Q: Which surface of the glycine cleavage system H protein does this nanobody cover?

The target sequence is: MSQTRFAESHEWVRLDGDVATVGISDHAQNALGDVVFVDLPEAGRAVEAGEAVAVVESVKAASDIYAPIAGTIAAVNSALVDNPALVNSAPMGEGWFFTITPRDASEIDKLMDADAYARHAEEGH

The starting binder is: QLQLVESGGGLVQAGGSMRLSCAASRNGGSYIMGWHRQAPGKQRELVAKIFYTVPEYADSVKGRFTISRDNTKNTVYLQMNSLKVEDTAVYYCAADGGIGSEEYWGQGTQVTVSS

A model of the two together, with the target as the first chain:
């Protein structure tokens, strides 16, 4: 059973086999407002945990999206180019941003589980 | 509430070096920490930021400036080498909680580079 983990900068990550899918939390999309543009990374790019790899832009603001774990960008969600509102309507599903092939899948265990993330989001905003 | 206090600014000759410090009122280790600057009549611009151990720099300062953090002291540093007159600005420390989050800002410290 895959489990969802959360970075302190509000990305979620879900590992299924050797594929880590990354998006932004329901809390984050709600705070951003209506998403109008995304800038997705190139497949094949090596990234470190904490590296800025994508941008999400709403009517209110633009935010960097940080890689939650180190690895290589494997796929990007090209549907967001034509339909960025998927980030708002399905943030934990169809609104995913990119996948990572992890360098070390155990890094996901250092991230917050759902309960810890809920407390983080309440206290931080 | 996270409070940020910059220090280390002042007057320096072109080609010189200076280190800025930003003390956070509590553990800022989960924040994206950064330095921005604003020259007179210009918009504030990102200079450098660091998340965990990963730094990012504006093109105009790459190779000359180094950002670092010491979480045991809740302090972020900006080492500025090979300073140019165009680096003259008020430098602000900032903390960013991530996507959709509030930003926290210091009051700024003046850096003046004389020719």
């Amino acid at each position: 059973m895959s489990q969802t983990r959360f970075a302190e900068s509000h990305e979620w990550v879900r590992l299924d086999g050797d594929v880590a899918t990354v998006g932004i939390s329901d809390h984050a999309q709600n705070a951003l407002g209506d998403v109008v543009f995304v800038d997705l990374p190139e497949a094949g790019r090596a990234v470190e945990a904490g590296e800025a790899v994508a941008v999400v832009e709403s009517v209110k603001a633009a935010s960097d999206i940080y890689a939650p774990i180190a690895g290589t960008i494997a796929a990007v969600n090209s549907a967001l180019v034509d339909n960025p509102a998927l980030v708002n309507s399905a943030p934990m599903g169809e609104g995913w941003f990119f996948t990572i092939t992890p360098r070390d899948a155990s890094e996901i265990d250092k991230l917050m589980d759902a309960d810890a993330y809920a407390r983080h989001a309440e206290e931080g905003h | 509430q996270l409070q940020l206090v910059e220090s280390g600014g002042g007057l320096v000759q072109a080609g010189g070096s200076m280190r800025l410090s930003c003390a956070a009122s509590r553990n800022g280790g989960s924040y994206i920490m950064g330095w921005h600057r604003q020259a007179p009549g210009k918009q504030r611009e990102l200079v450098a930021k660091i998340f965990y151990t990963v730094p990012e720099y504006a093109d105009s300062v790459k190779g000359r400036f180094t950002i670092s953090r010491d979480n045991t002291k809740n302090t972020v540093y900006l080492q500025m080498n090979s300073l140019k007159v165009e680096d003259t600005a008020v430098y602000y420390c900032a903390a960013d909680g991530g996507i959709g989050s509030e930003e926290y800002w210091g009051q700024g410290t003046q850096v003046t580079v004389s020719s």

A: It covers a patch of strands and loops with a helix alongside. Numbering runs sequentially along each chain, with no antibody scheme. The binder's CDR3 loop meets a largely hydrophobic area around target Ile24, Leu32 and Ile65, while CDR1 and CDR2 gather around target Glu8, Gly50 and Tyr66. All structures and binding effects here are computed predictions, not measurements.

Q: After Y52K+G100H, does binding go down?

A: Yes, predicted binding falls steeply. Binder Tyr52 in CDR2 grazes target Glu8, Ala49 and Gly50, while binder Gly100 in CDR3 brushes target Ala31, Leu32 and Ser63. The variant has no reliable placement on the target, and this round cannot separate the two swaps.

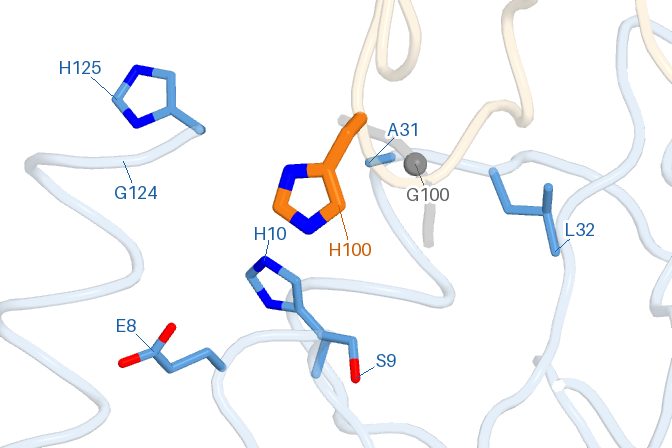
G100H is shown with the old residue in gray, the new in orange, and target residues including His10, Ala31 and Leu32 in blue. Each close-up shows one of several predicted models, with close polar atoms joined by dashes; the text goes by what most predictions agree on, which may be fewer bonds.

Q: Is E102D likely to make the binder stickier?

A: No, it is predicted to bind about equally well, so the start remains the best design so far. Binder Glu102 in CDR3 only skims target His125, and the shorter aspartate keeps no lasting contact. Binder Tyr52 settles against target Gly50, with no evident benefit.

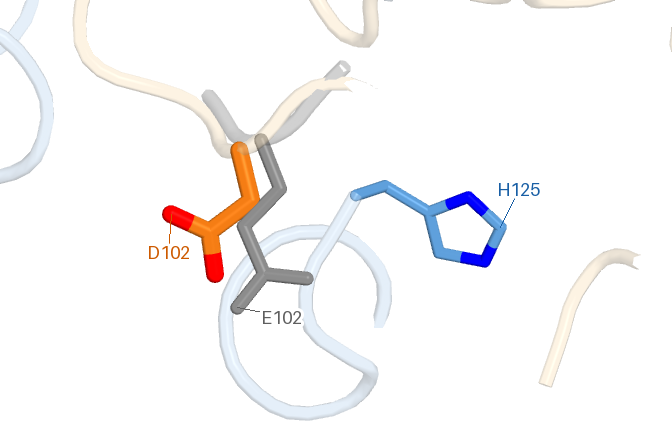
E102D is shown with target His125.

Q: Up, down or flat: binding after S30R+G100E?

A: Far down, in the prediction. Binder Ser30 in CDR1 originally rests against target Glu8. Arginine might suit that acidic neighbor, whereas glutamate at binder position 100 would bring charge near hydrophobic target residues. With no dependable pose for the variant, neither idea is confirmed.

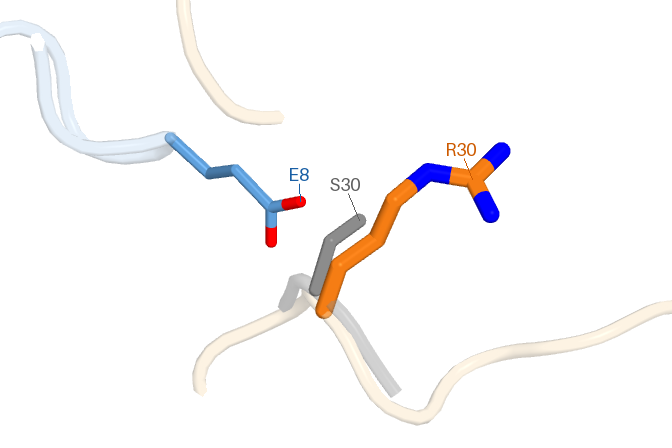
S30R is laid onto the earlier pose beside target Glu8.

Q: Does binding drop after F51V+G100S?

A: Yes, it is predicted to drop. Binder Phe51 in CDR2 lies against target Ser9, Gly50 and Tyr66, and valine would probably cover less of that surface. The variant's position is uncertain, however, and either swap could be responsible.

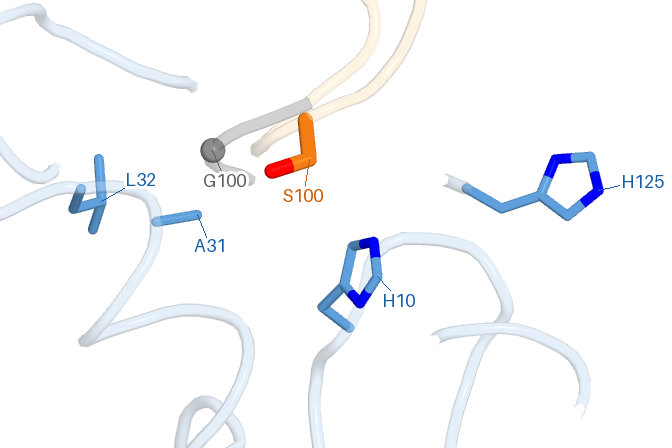
G100S is shown with target His10, Ala31 and Leu32.

Q: Is G100I likely to tighten the binder's grip?

A: No, the expected grip is much weaker, and no convincing pose emerges. This swap isolates binder Gly100. A branched side chain may not fit beside target Ala31 and Leu32, or the loop may need a backbone shape that glycine adopts more easily.

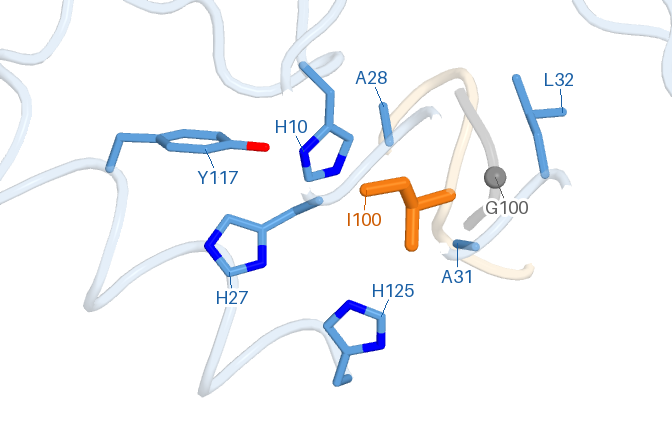
G100I is shown with target Ala28, Ala31 and Leu32.

Q: Is binding up, down or flat with Y52T?

A: Down, as modelled. The ring of binder Tyr52 makes only light contact around target Glu8 and Gly50, but threonine may be too short to reach even that far. Its own contacts cannot be assigned reliably.

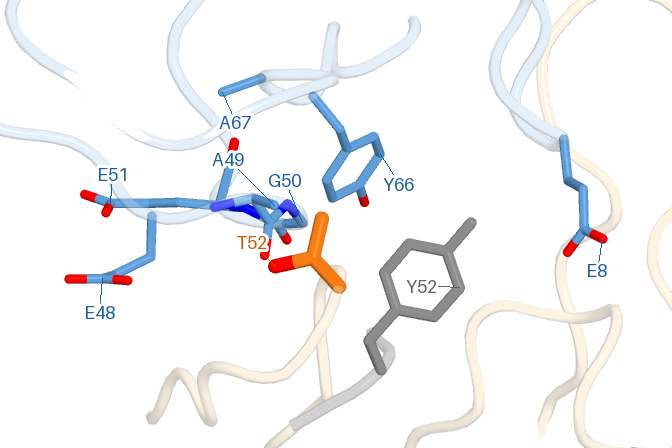
Y52T is laid onto the earlier pose near target Glu8, Ala49 and Gly50.

Q: After I99T, does binding fall?

A: Yes, computed binding falls sharply. Binder Ile99 in CDR3 nestles among target His10, Glu11, Ile24, Ala28, Leu32, Ser63 and Ile65, and its backbone hydrogen-bonds to that of target Ser9. The variant finds no clear pose. Threonine, smaller and more polar, probably fills this pocket poorly.

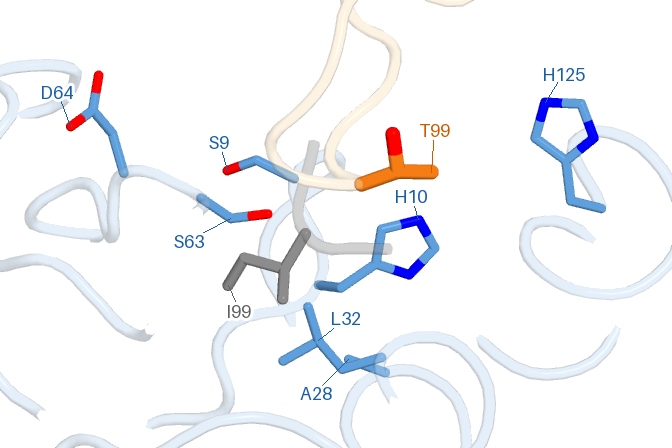
I99T is laid onto the earlier pose among target His10, Ala28 and Leu32.

Q: Is F51Y likely to make the binder stickier?

A: Yes, it is predicted to be stickier, and F51Y is carried forward in the best design so far. Binder Tyr51 keeps the ring's packing against target Ser9, Gly50 and Tyr66, and adds hydrogen bonds to the side chain and backbone of that serine. The gain plausibly comes from a hydroxyl finding polar partners where the ring already fits.

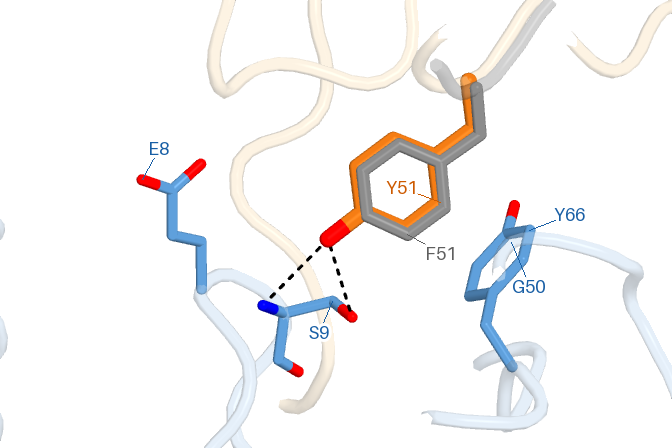
F51Y is shown with target Ser9, Gly50 and Tyr66.

Q: Up, down or flat after Y51L?

A: Down by a wide predicted margin. Binder Leu51 still meets target Gly50 and Tyr66, but loses the packing and both hydrogen bonds at target Ser9. Binder Tyr52 also loses a hydrogen bond it makes to target Glu8 in the best design so far. Hydrophobic bulk alone seems insufficient here.

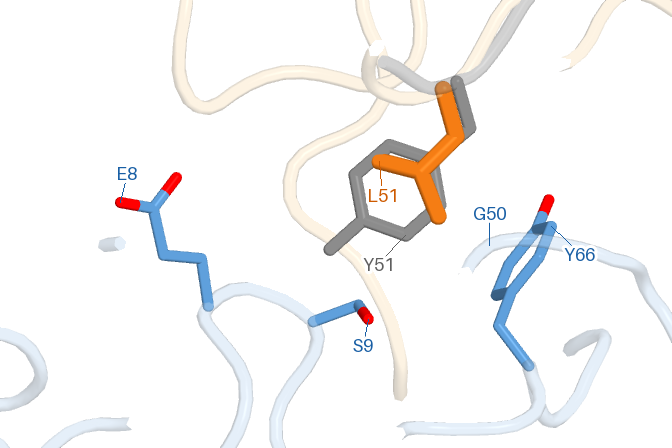
Y51L is shown with target Glu8, Ser9, Gly50 and Tyr66.

Q: Does I99L lower binding?

A: Yes, predicted binding is far lower, with no trustworthy pose. Leucine matches binder Ile99 in size and greasiness but branches one carbon farther from the backbone. This suggests that the pocket around target Ile24 and Ala28 selects for shape as well.

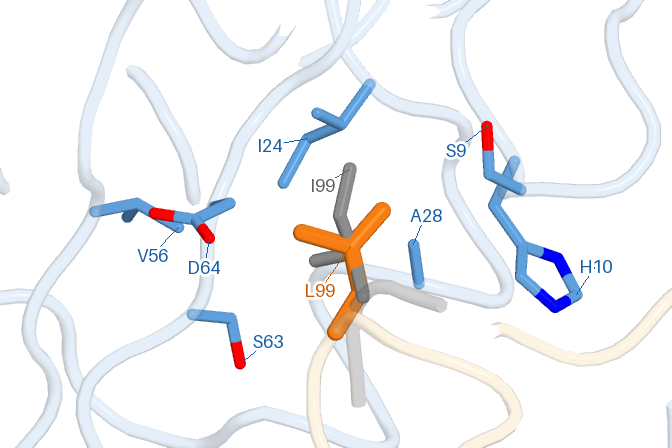
I99L is shown with target Ile24, Ala28 and Val56.

Q: Is G98L likely to strengthen binding?

A: No, it is expected to weaken binding greatly. Binder Gly98 in CDR3 makes glancing contact with target Ser9, His10 and Ser63. The variant cannot be placed with confidence, but leucine might crowd this approach and unseat neighboring binder Ile99.

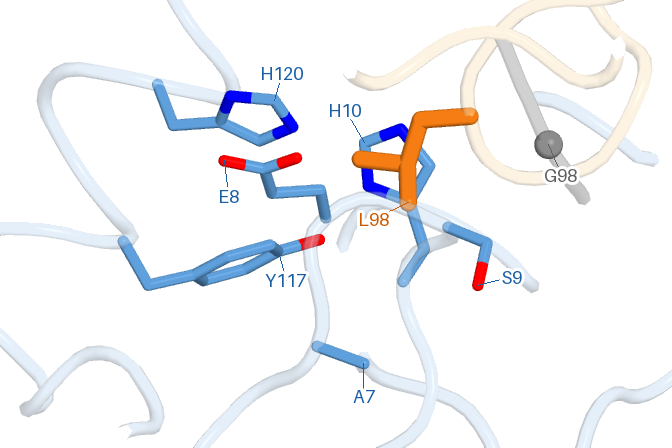
G98L is laid onto the earlier pose near target Ser9 and His10.

Q: And with G98E: up, down or flat?

A: Far down in the prediction, again without a settled pose. Both a charged and a hydrophobic replacement fare badly beside target Ser9 and His10, which suggests that binder Gly98 matters for its small size or backbone freedom.

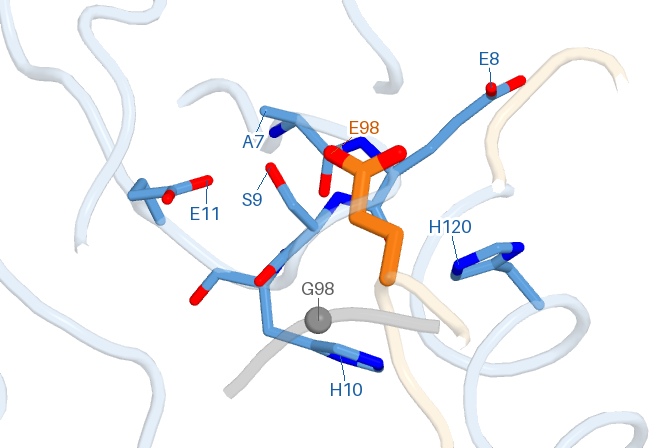
G98E is laid onto the earlier pose near target Ser9, His10 and Glu11.

Q: After Y52R, does binding go down?

A: No, predicted binding goes up instead, and Y52R joins F51Y in the best design so far. The tyrosine's hydrogen bond to target Glu8 disappears, but binder Arg52 lies along target Ala49 and Gly50 and hydrogen-bonds to the backbone of target Pro68. A long, flexible side chain tipped with hydrogen-bond donors seems to suit these loops.

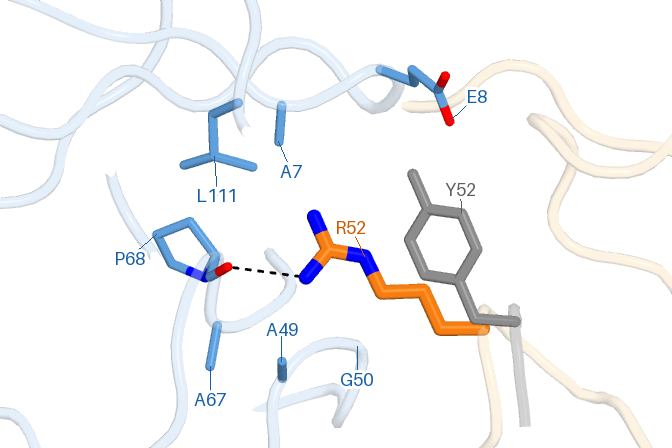
Y52R is shown with target Glu8, Ala49, Gly50 and Pro68.

Q: Is Y31E+E103V likely to make the binder stickier?

A: Yes, the modelled binder is stickier, and both swaps are kept. In CDR1, binder Tyr31 grazes target His125, and its replacement just brushes target Glu8 and His120. Binder position 103 in CDR3 has no persistent contact before or after. Elsewhere, binder Arg52 gains a salt bridge to target Glu8. That may contribute, but the contacts do not reveal which swap helps or how.

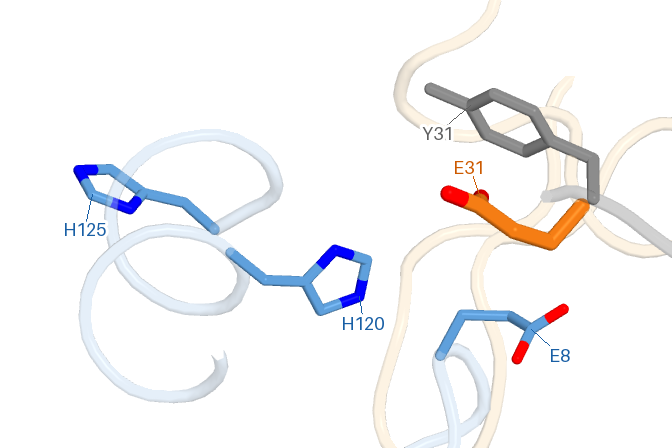
Y31E is shown with target Glu8, His120 and His125.

Q: Up, down or flat: binding after Y51W+I99H?

A: Steeply down, as computed, and the variant's placement is unclear. Tryptophan lacks the hydroxyl that binder Tyr51 offers target Ser9, while histidine brings a polar ring to the pocket that binder Ile99 fills. Either change could hurt.

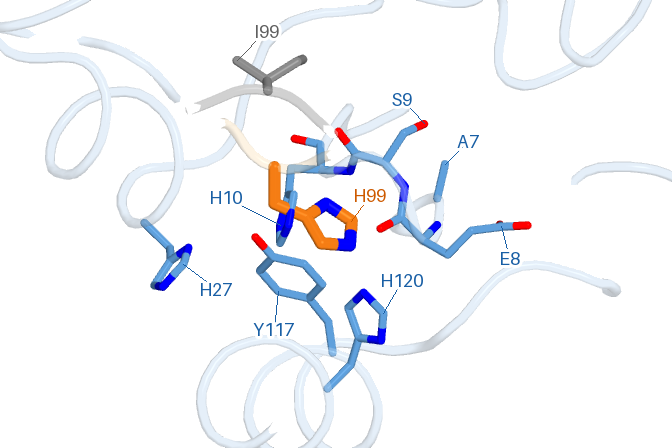
I99H is laid onto the earlier pose near target Ser9, His10 and His27.

Q: Does binding fall when Y51L is made in the best design so far?

A: Yes, the predicted loss is again large. Binder Leu51 retains target Gly50 and Tyr66 but gives up target Ser9, and binder Arg52 loses its salt bridge to target Glu8. In both Y51L rounds the next residue loses its link to that glutamate, so the tyrosine may also help position its neighbor.

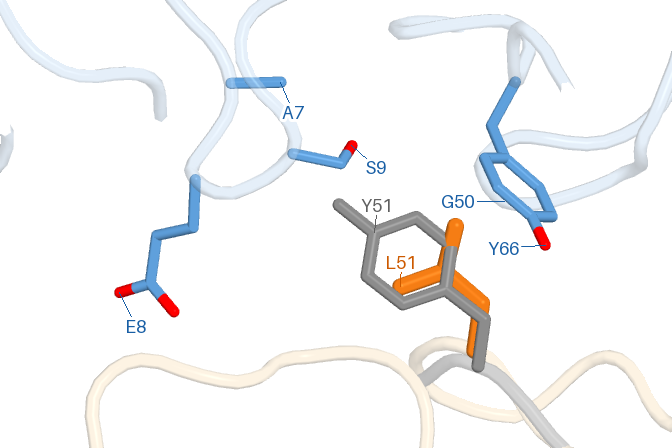
Y51L is shown with target Ala7, Glu8, Ser9, Gly50 and Tyr66.

Q: Is I99H alone likely to give a tighter hold?

A: No, a much looser hold is predicted. Binder His99 occupies the pocket and hydrogen-bonds to target Glu11, Ser63 and the Ser9 backbone. However, binder Arg52 loses its salt bridge, and binder Gly100 loses a backbone hydrogen bond to target Ser63. The new bonds apparently cannot repay those losses and the cost of burying a polar ring.

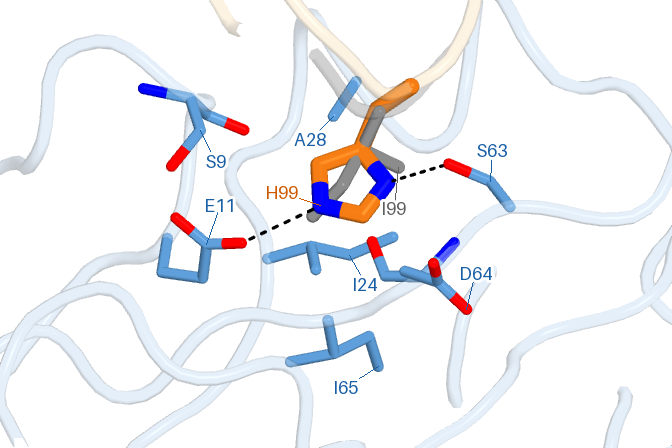
I99H is shown with target Glu11, Ile24, Ser63 and Ile65.

Q: Is binding up, down or flat after R52Y?

A: Down, by prediction. The restored binder Tyr52 only skims target Glu8 and Gly50, where arginine makes a salt bridge to the glutamate. Arginine's reach and charge probably explain the difference.

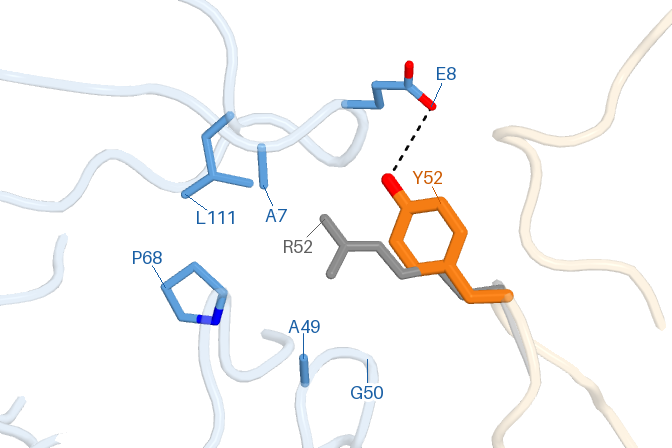
R52Y is shown with target Glu8, Gly50 and Pro68.

Q: After K49Q+I99H, does binding decline?

A: Yes, predicted binding declines heavily, leaving no credible pose. Binder Lys49 in CDR2 forms a salt bridge with target Asp64 and a hydrogen bond with target Tyr66. Neutral glutamine cannot keep that bridge, but I99H is very damaging by itself, so the lysine's share is unknown.

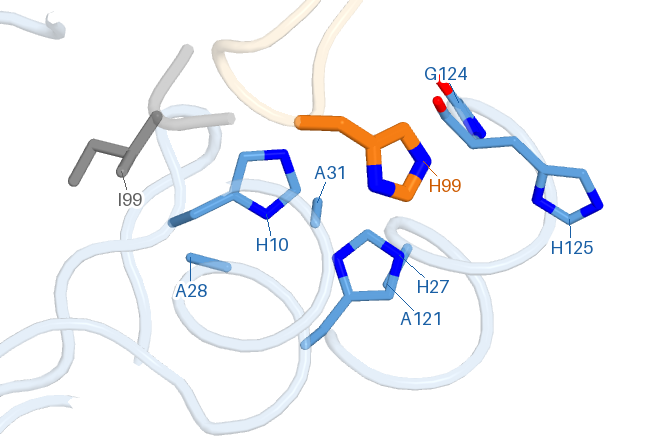
I99H is laid onto the earlier pose near target His10, Ala28 and Ala31.

Q: Which design comes out best overall?

A: The one carrying Y31E+F51Y+Y52R+E103V. It is predicted to bind far better than the start, and its interface is modelled with confidence.

Its sequence is: QLQLVESGGGLVQAGGSMRLSCAASRNGGSEIMGWHRQAPGKQRELVAKIYRTVPEYADSVKGRFTISRDNTKNTVYLQMNSLKVEDTAVYYCAADGGIGSEVYWGQGTQVTVSS

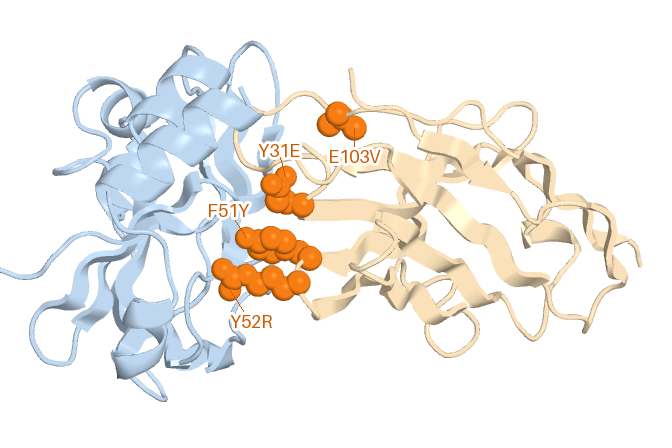
The final complex is shown with the target in pale blue, the binder in pale orange, and side chains that differ from the start as orange spheres.

Q: What does this target want from a binder?

A: In CDR3, the predictions favor isoleucine at binder position 99, filling the pocket lined by target Ile24, Ala28, Leu32 and Ile65, with a glycine on either side. In CDR2, they favor binder Tyr51, whose ring packs while its hydroxyl bonds to target Ser9, and binder Arg52, which can reach target Glu8.

Around that core, binder Lys49 pairs with target Asp64, binder Ile32 rests on target Tyr66, and binder Val54 meets target Gly50 and Glu51, though no round isolates their value. Binder Glu56 sits near the like-charged target Asp64, a possible repulsion that remains untested.

The predictions argue against bulk at binder positions 98 and 100, a polar or differently branched residue at 99, leucine in place of the ring at 51, and a short side chain such as threonine at 52.